Side-chain substitutions in a minibinder against a DUF1893 domain-containing protein

Target, a DUF1893 domain-containing protein from Thermoplasmata: MFEGYRYMVVEEIIDELEQVKQYLDRHEVSIVAMKNGQIIGSENGKGLSSFLKLIDEHKGDLLDCIIGVRILGKAFGFLCRYVNAKAVYATKGTKKAISTLIVGGIQSQVSDIVEPVYVSTHDEICPYERLMDKINDPVEAYNMLCESFISAE

Starting binder, 66 residues: SAEEKAKELLKKIEELLEEFEKGESSSSSNFNKLHELYRMLAALGQKEAIEEFKKALLDFADKDDQ

Folding the sequences together gives this model.
């Protein structure tokens, strides 16, 4: 139960977020997961399929991890909520994505806050960002994304 | 009271969101302030206030949508 605390050891989370940022800066991966100061998984594919693959490979092990991603849209935000990530680093992200994370109790560090059109033009997830506008539940978002990517393959 | 404190926090949150609308660029540190205010609100356990916050934040995020 987290109420009544200052949100965790803030300095520790900041350090972990910086470590994830440095990992993204030094490696050609699209998404990385860190837990207890250790990289527990990464994927170098593009779009939401990489995150779904990471979730499938790790299942419940992503609980309380730090997620690092290059472009954070609302769909990514829902997936971070779905796995109960502790915090998220992103190189670029939208106000919608950050707001979605806040509602889920997830702290974030986003180096550059960008307009939604930027996410739509720089990622394979463009069709799914508009679909997320109709969704407020991370489980619903996860199920819809899984169905979409299974059907496309 | 917890209810009165929650109303004060909601007021501060709304004022902060208005400041974001007036500023052209938002920083991650400004959203961290919003996250901290949400944490304080959630700790008070006032479910209606928490839902009001969520609605205000999501409405704010939708205003810049094209």
């Amino acid at each position: 139960m987290f109420e009544g605390y200052r949100y965790m050891v803030v300095e520790e989370i900041i350090d972990e977020l910086e470590q994830v940022k440095q990992y993204l800066d030094r490696h050609e991966v699209s998404i990385v997961a860190m837990k207890n100061g250790q990289i527990i998984g990464s994927e170098n594919g593009k779009g939401l399929s990489s995150f779904l693959k990471l979730i499938d490979e790790h299942k419940g092990d992503l609980l309380d991890c730090i997620i690092g991603v290059r472009i954070l849209g609302k769909a990514f935000g829902f997936l971070c909520r779905y796995v109960n990530a502790k915090a998220v680093y992103a190189t670029k992200g939208t106000k919608k994505a950050i707001s979605t994370l806040i509602v889920g109790g997830i702290q974030s560090q986003v180096s550059d806050i960008v307009e939604p059109v930027y996410v739509s033009t720089h990622d394979e997830i463009c069709p799914y960002e508009r679909l997320m506008d109709k969704i407020n539940d991370p489980v619903e978002a996860y199920n819809m994304l899984c169905e979409s990517f299974i059907s496309a393959e | 009271s917890a209810e009165e404190k929650a109303k004060e926090l909601l007021k501060k949150i709304e004022e902060l969101l208005e400041e974001f609308e007036k500023g052209e660029s938002s920083s991650s540190s400004n959203f961290n302030k919003l996250h901290e205010l949400y944490r304080m609100l959630a700790a008070l356990g006032q479910k209606e206030a928490i839902e009001e916050f969520k609605k205000a934040l999501l409405d704010f995020a939708d205003k810049d949508d094209q």

The site centered on a target helix bearing K95, K96, I98, S99, I102 and V103, followed by a loop (G105, I106) and a strand (Q107 to V110). The binder met it with its second and third helices. All structures and binding effects described here were computed, and experiments might show otherwise. Each variant was built on the best design so far, called the parent.

The first variant was H35D/K54R/L57F. Binder H35, in helix 2, had rested on target G105, I106 and Q107, while in helix 3 K54 had touched target V103 and L57 had covered S99 and I102. Predicted affinity was much lower, and no reliable pose emerged. A partly buried carboxylate or a crowding phenylalanine could have been responsible, but the substitutions were not separated.

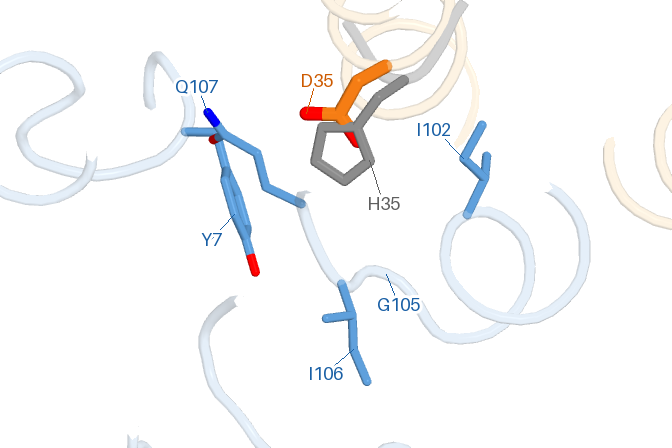
H35D, with the variant laid onto the parent's pose near target I102 and G105 to Q107; close-ups show old side chains in gray, new ones in orange and target residues in blue. In every panel, a dashed line is a polar contact in that particular model; the text goes by what most predictions agree on, which may be fewer bonds.

S26D changed a binder loop serine that had grazed target K95 and I113. Predicted affinity stayed about the same. The aspartate found no stable partner, suggesting that the serine's contacts had mattered little.

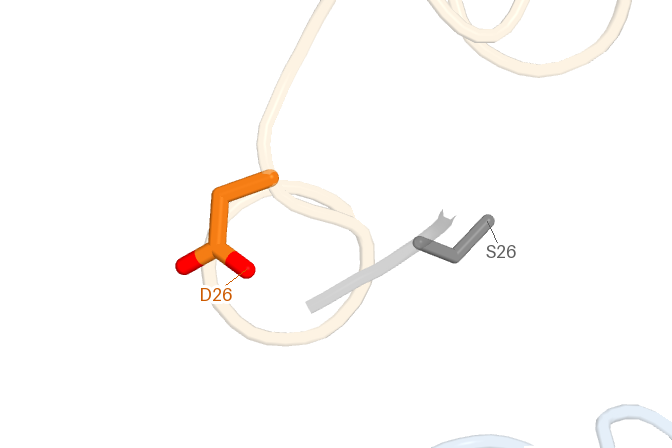
S26D, with the parent laid onto the new pose and no target residue near enough to draw.

In S28Y/N32Q/L58T, the original S28 had hydrogen-bonded to the target's V110 backbone, N32 had brushed target Q107 and S108, and L58 had lain against target V103. The variant had lower predicted affinity. Its pose was uncertain, though a bulky ring beside the target strand or reduced nonpolar packing at binder position 58 could plausibly have contributed.

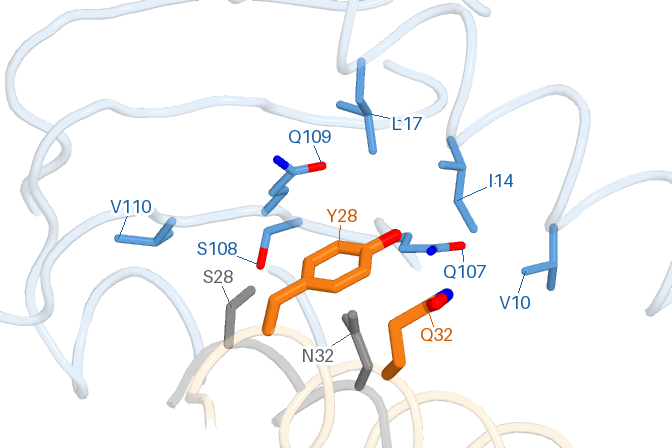
S28Y and N32Q, with target V10, I14, L17 and Q107 to V110.

R39E reversed the charge of a helix 2 residue that had leaned on target Y7. There was no clear change in predicted affinity. The glutamate only skimmed target G105, so the arginine's charge and contact both appeared dispensable.

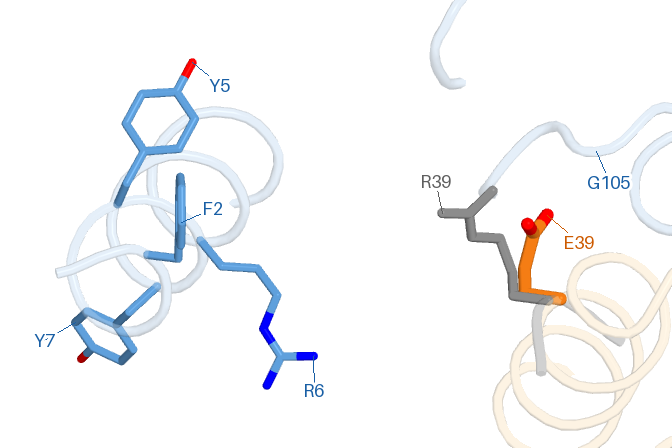
R39E, with target F2, Y5, R6, Y7 and G105.

K54S shortened the binder lysine lying against target V103. Predicted affinity was essentially unchanged. Serine still reached V103, so a long side chain seemed unnecessary. Nearby, binder Y38 shifted from target I102 to G105, and binder L58 picked up target S99.

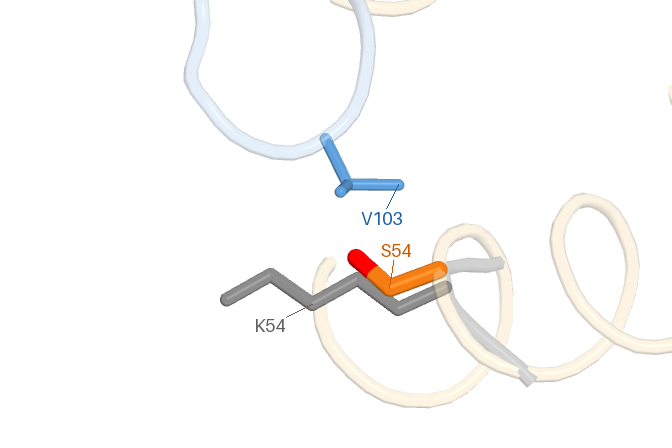
K54S beside target V103.

A43L enlarged a helix 2 alanine that had no persistent target contact. This left predicted affinity about level. The leucine reached target F2, but this peripheral contact apparently added little.

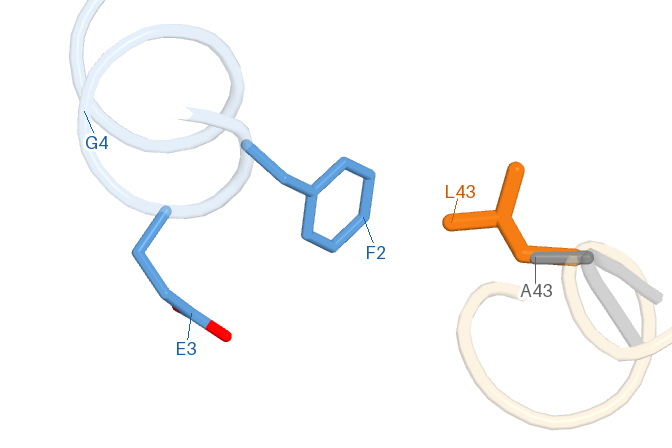
A43L, with target F2, E3 and G4.

H35F/Y38F altered the binder histidine on target G105, I106 and Q107 and the tyrosine on target I102. Predicted affinity was higher, and the variant became the parent. F35 kept the histidine's contacts and added I102, while F38 stayed on I102. Rings without polar groups probably suited this largely nonpolar patch because they cost less to remove from water, although neither substitution was tested alone.

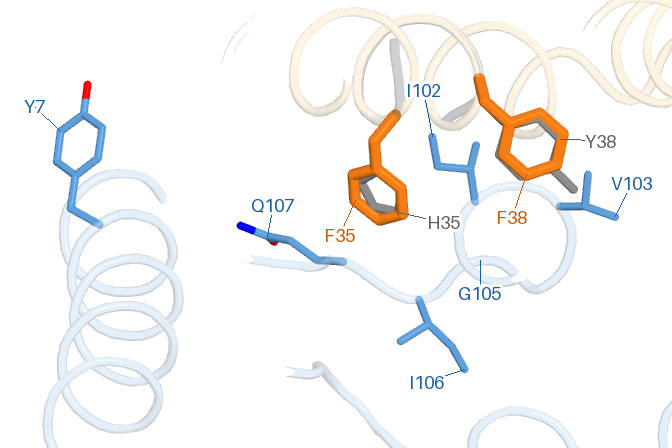
H35F and Y38F, with target Y7, I102, V103 and G105 to Q107.

E18A/D64P combined a helix 1 position away from the target with one at the end of helix 3. There, D64 had packed and formed a salt bridge with target K95, while lying near the like-charged target E115. Predicted affinity hardly moved. A18 made no contact and P64 only grazed K95. Binder A61 gained contact with K95, whereas binder D65 lost its salt bridge to target K96 and approached E115. The contacts did not explain why these losses were tolerated.

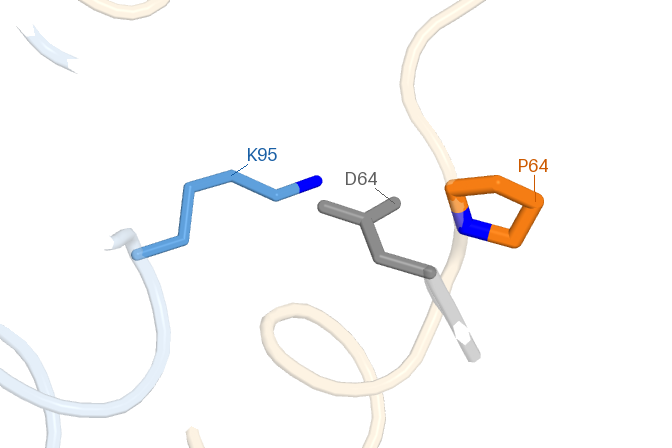
D64P beside target K95.

N32E/L57E introduced acids in place of binder N32, which had lightly touched target S108, and L57, which had covered target S99 and I102. A large drop in predicted affinity followed, and the complex could not be modelled with confidence. Burying a charge against I102 was the likeliest cause, though an effect of E32 could not be excluded.

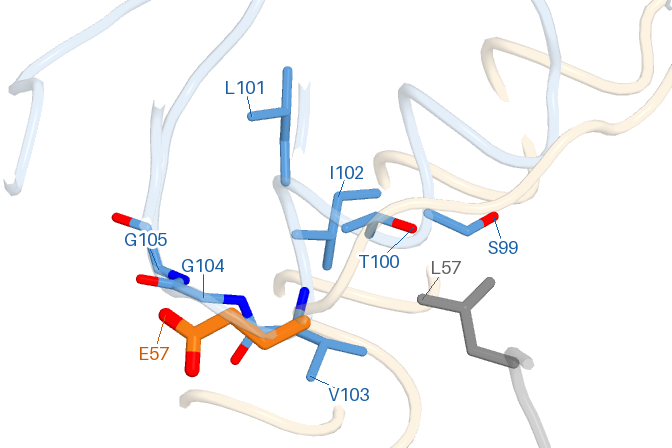
L57E, with the variant laid onto the parent's pose beside target S99 to G105.

F31M/N32Q/F35Y changed the face of helix 2. F31 had spanned target K95, I98, I102 and I113, N32 had brushed S108, and F35 had covered I102 and G105 to Q107. Predicted affinity came out lower. M31 retained only I98, Y35 lost I102, and binder L58 left target V103. A new hydrogen bond from Q32 to target Q107 and contact between binder S27 and target I113 apparently did not make up for the thinner nonpolar packing.

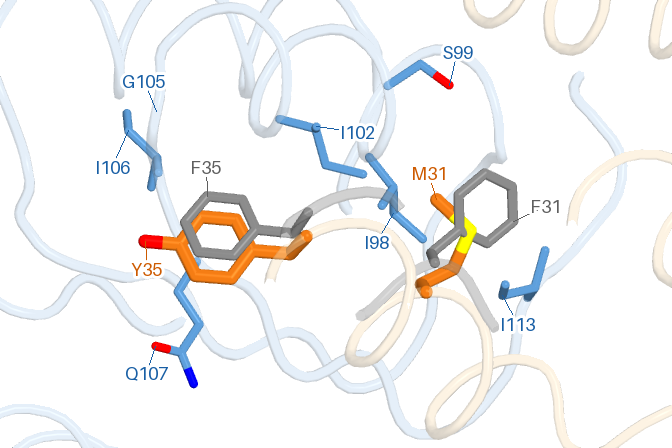
F35Y and F31M, with target I98, S99, I102, G105 to Q107 and I113.

S28Q lengthened the helix 2 residue that had hydrogen-bonded to the backbone of target V110. This single substitution gave higher predicted affinity and was carried forward. Glutamine bonded to the backbone of both S108 and V110. Its reach and its amide, which can both donate and accept hydrogen bonds, probably matched the exposed edge of the target strand.

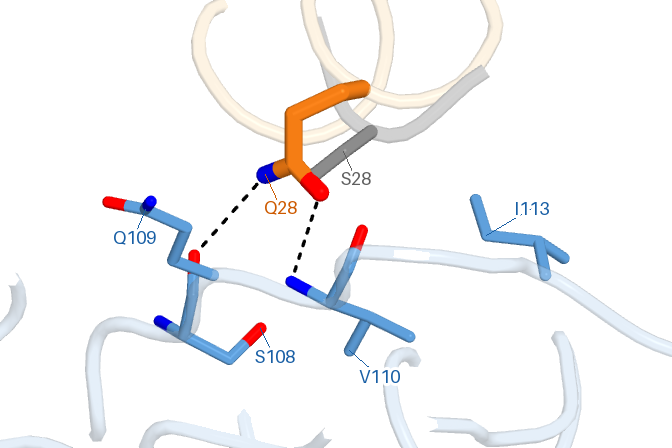
S28Q, with target S108, Q109, V110 and I113.

In R39M/M40R/D64Q, neither R39 nor M40 had held a stable target contact in the parent, whereas D64 had packed and paired with target K95. Predicted affinity was higher again, making this the new parent. M39 settled against target Y5 and G105, R40 remained free, and Q64 kept the packing on K95 with a hydrogen bond replacing the salt bridge. Added nonpolar contact and removal of an acid near target E115 were both plausible contributors, but their shares were unresolved.

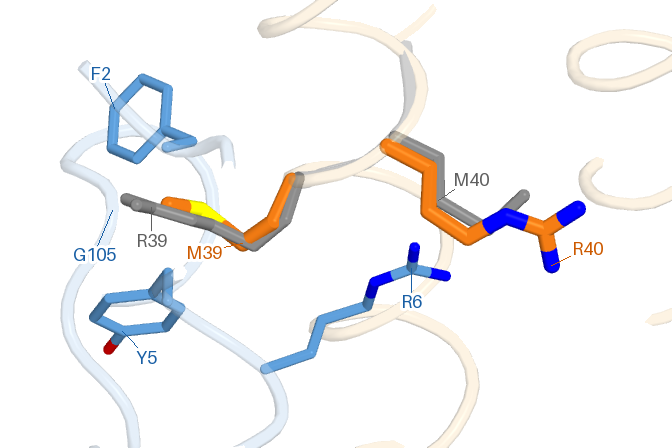
R39M and M40R, with target F2, Y5, R6 and G105.

D65N neutralized a helix 3 aspartate that had formed a salt bridge with target K96 and rested on target P116. The result was lower predicted affinity. Asparagine made no lasting contact, and since the two side chains are similar in size, the missing charge was the likely reason.

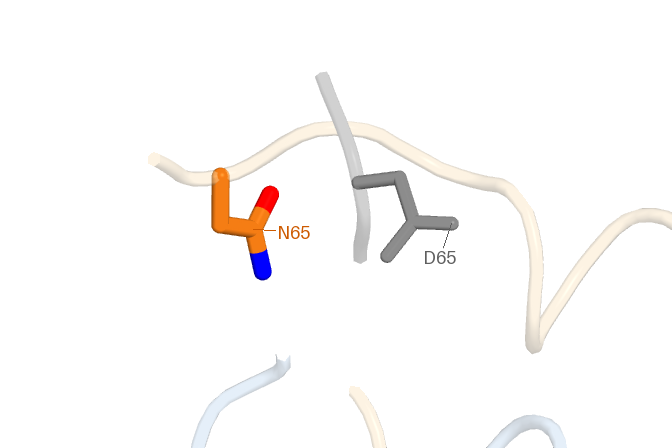
D65N, with the parent laid onto the new pose and no target residue near enough to draw.

S26P/D65N paired the same removal of the salt bridge to target K96 with proline at a loop position that had no stable contact. Predicted affinity was below the parent's. P26 skimmed target K95 and I113, and N65 this time lay against K96 and P116. Packing without the charge thus seemed insufficient, although the proline may also have had a cost.

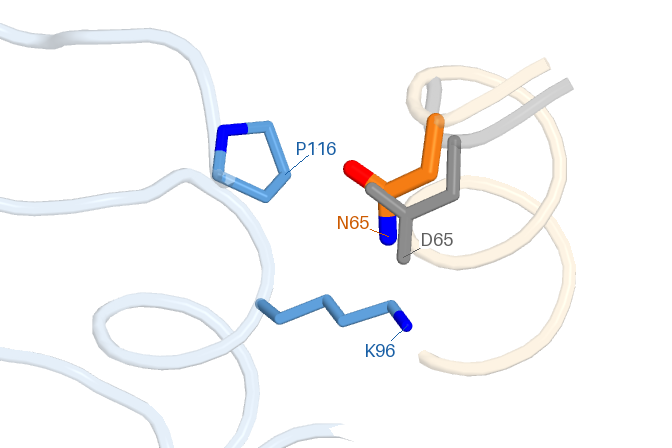
D65N, with target K96 and P116.

S26P/F60Y changed a loop residue and a helix 3 residue, neither in steady contact with the target in the parent. It gave lower predicted affinity. P26 met target K95, and Y60 grazed K95 and S99. Binder L34 gained target I102 and binder L57 gained V103, but binder F31, F38 and L58 lost I102, V103 and S99, respectively. This rearrangement of the central packing may have accounted for the decline.

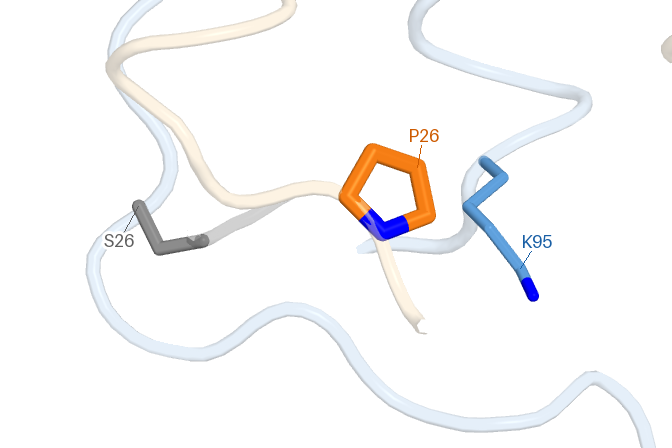
S26P beside target K95, with the parent laid onto the new pose.

F60Y was then made alone, adding a hydroxyl to a binder ring that had no firm hold on the target. Predicted affinity fell. Tyrosine made only glancing contact with target K95, which did not explain the loss.

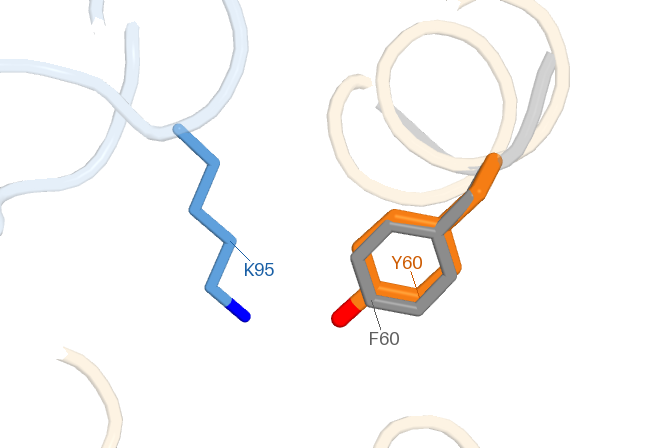
F60Y beside target K95.

F20Y/N32T/R40Q replaced binder F20 in helix 1, which had grazed target K95, N32, which had grazed target S108, and the unengaged R40. Lower predicted affinity resulted. Y20 and T32 made no stable contacts, and Q40 only brushed target R6. Such small changes offered no clear cause, although threonine's modest helix propensity may have played a part.

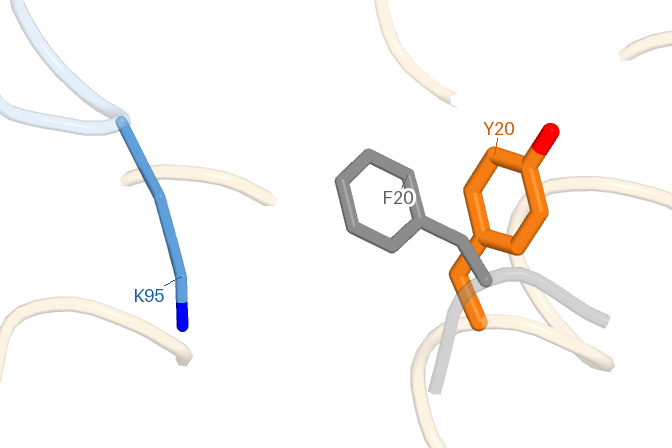
F20Y, with target K95.

I13T/F60Y/Q66N involved helix 1, helix 3 and the binder's C-terminus, at positions with no persistent target contact. Predicted affinity was comparable to the parent's. T13 and N66 stayed clear of the target, and Y60 again skimmed target K95. The contacts did not show why F60Y was tolerated here, so its penalty may depend on context.

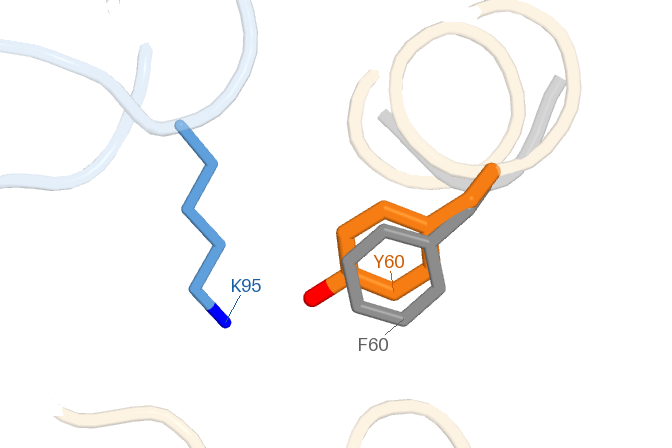
F60Y in the I13T/F60Y/Q66N variant, beside target K95.

The best design overall was therefore the starting binder with S28Q/H35F/Y38F/R39M/M40R/D64Q. Its predicted affinity was much higher than at the start, and its interface was modelled with confidence.

Final binder: SAEEKAKELLKKIEELLEEFEKGESSSQSNFNKLFELFMRLAALGQKEAIEEFKKALLDFADKQDQ

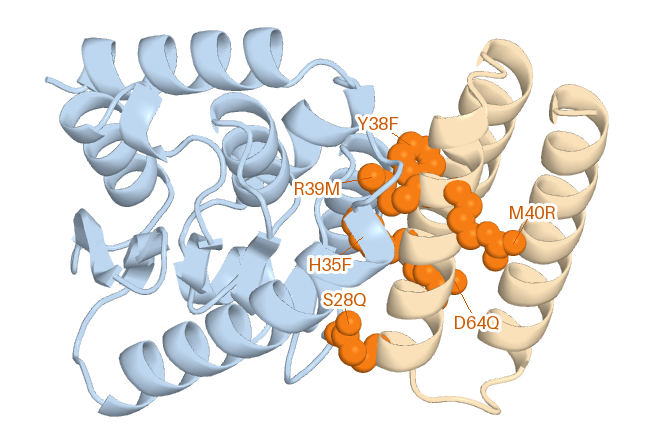
The final complex, with the target in pale blue, the binder in pale orange and the substituted side chains as orange spheres.

Overall, the predictions favored a nonpolar center around target I102, formed by binder F31, F35, F38, F53 and L57. Binder L58 lay on target S99, and M39 extended the patch to target Y5 and G105. At the edges, they favored glutamine at binder position 28 for the backbone of target S108 and V110, and an acid at position 65 for target K96, which binder D62 also engaged. A neutral glutamine at position 64 was enough for target K95. Binder positions 26, 43 and 54 tolerated aspartate, leucine and serine, respectively, without gain.

The predictions disfavored neutralizing binder D65 and, less consistently, tyrosine at position 60. They also argued against acids at binder positions 35 and 57, phenylalanine at 57, tyrosine at 28, and replacing the phenylalanines at 31 and 35, although each of these cautions came from variants with several substitutions.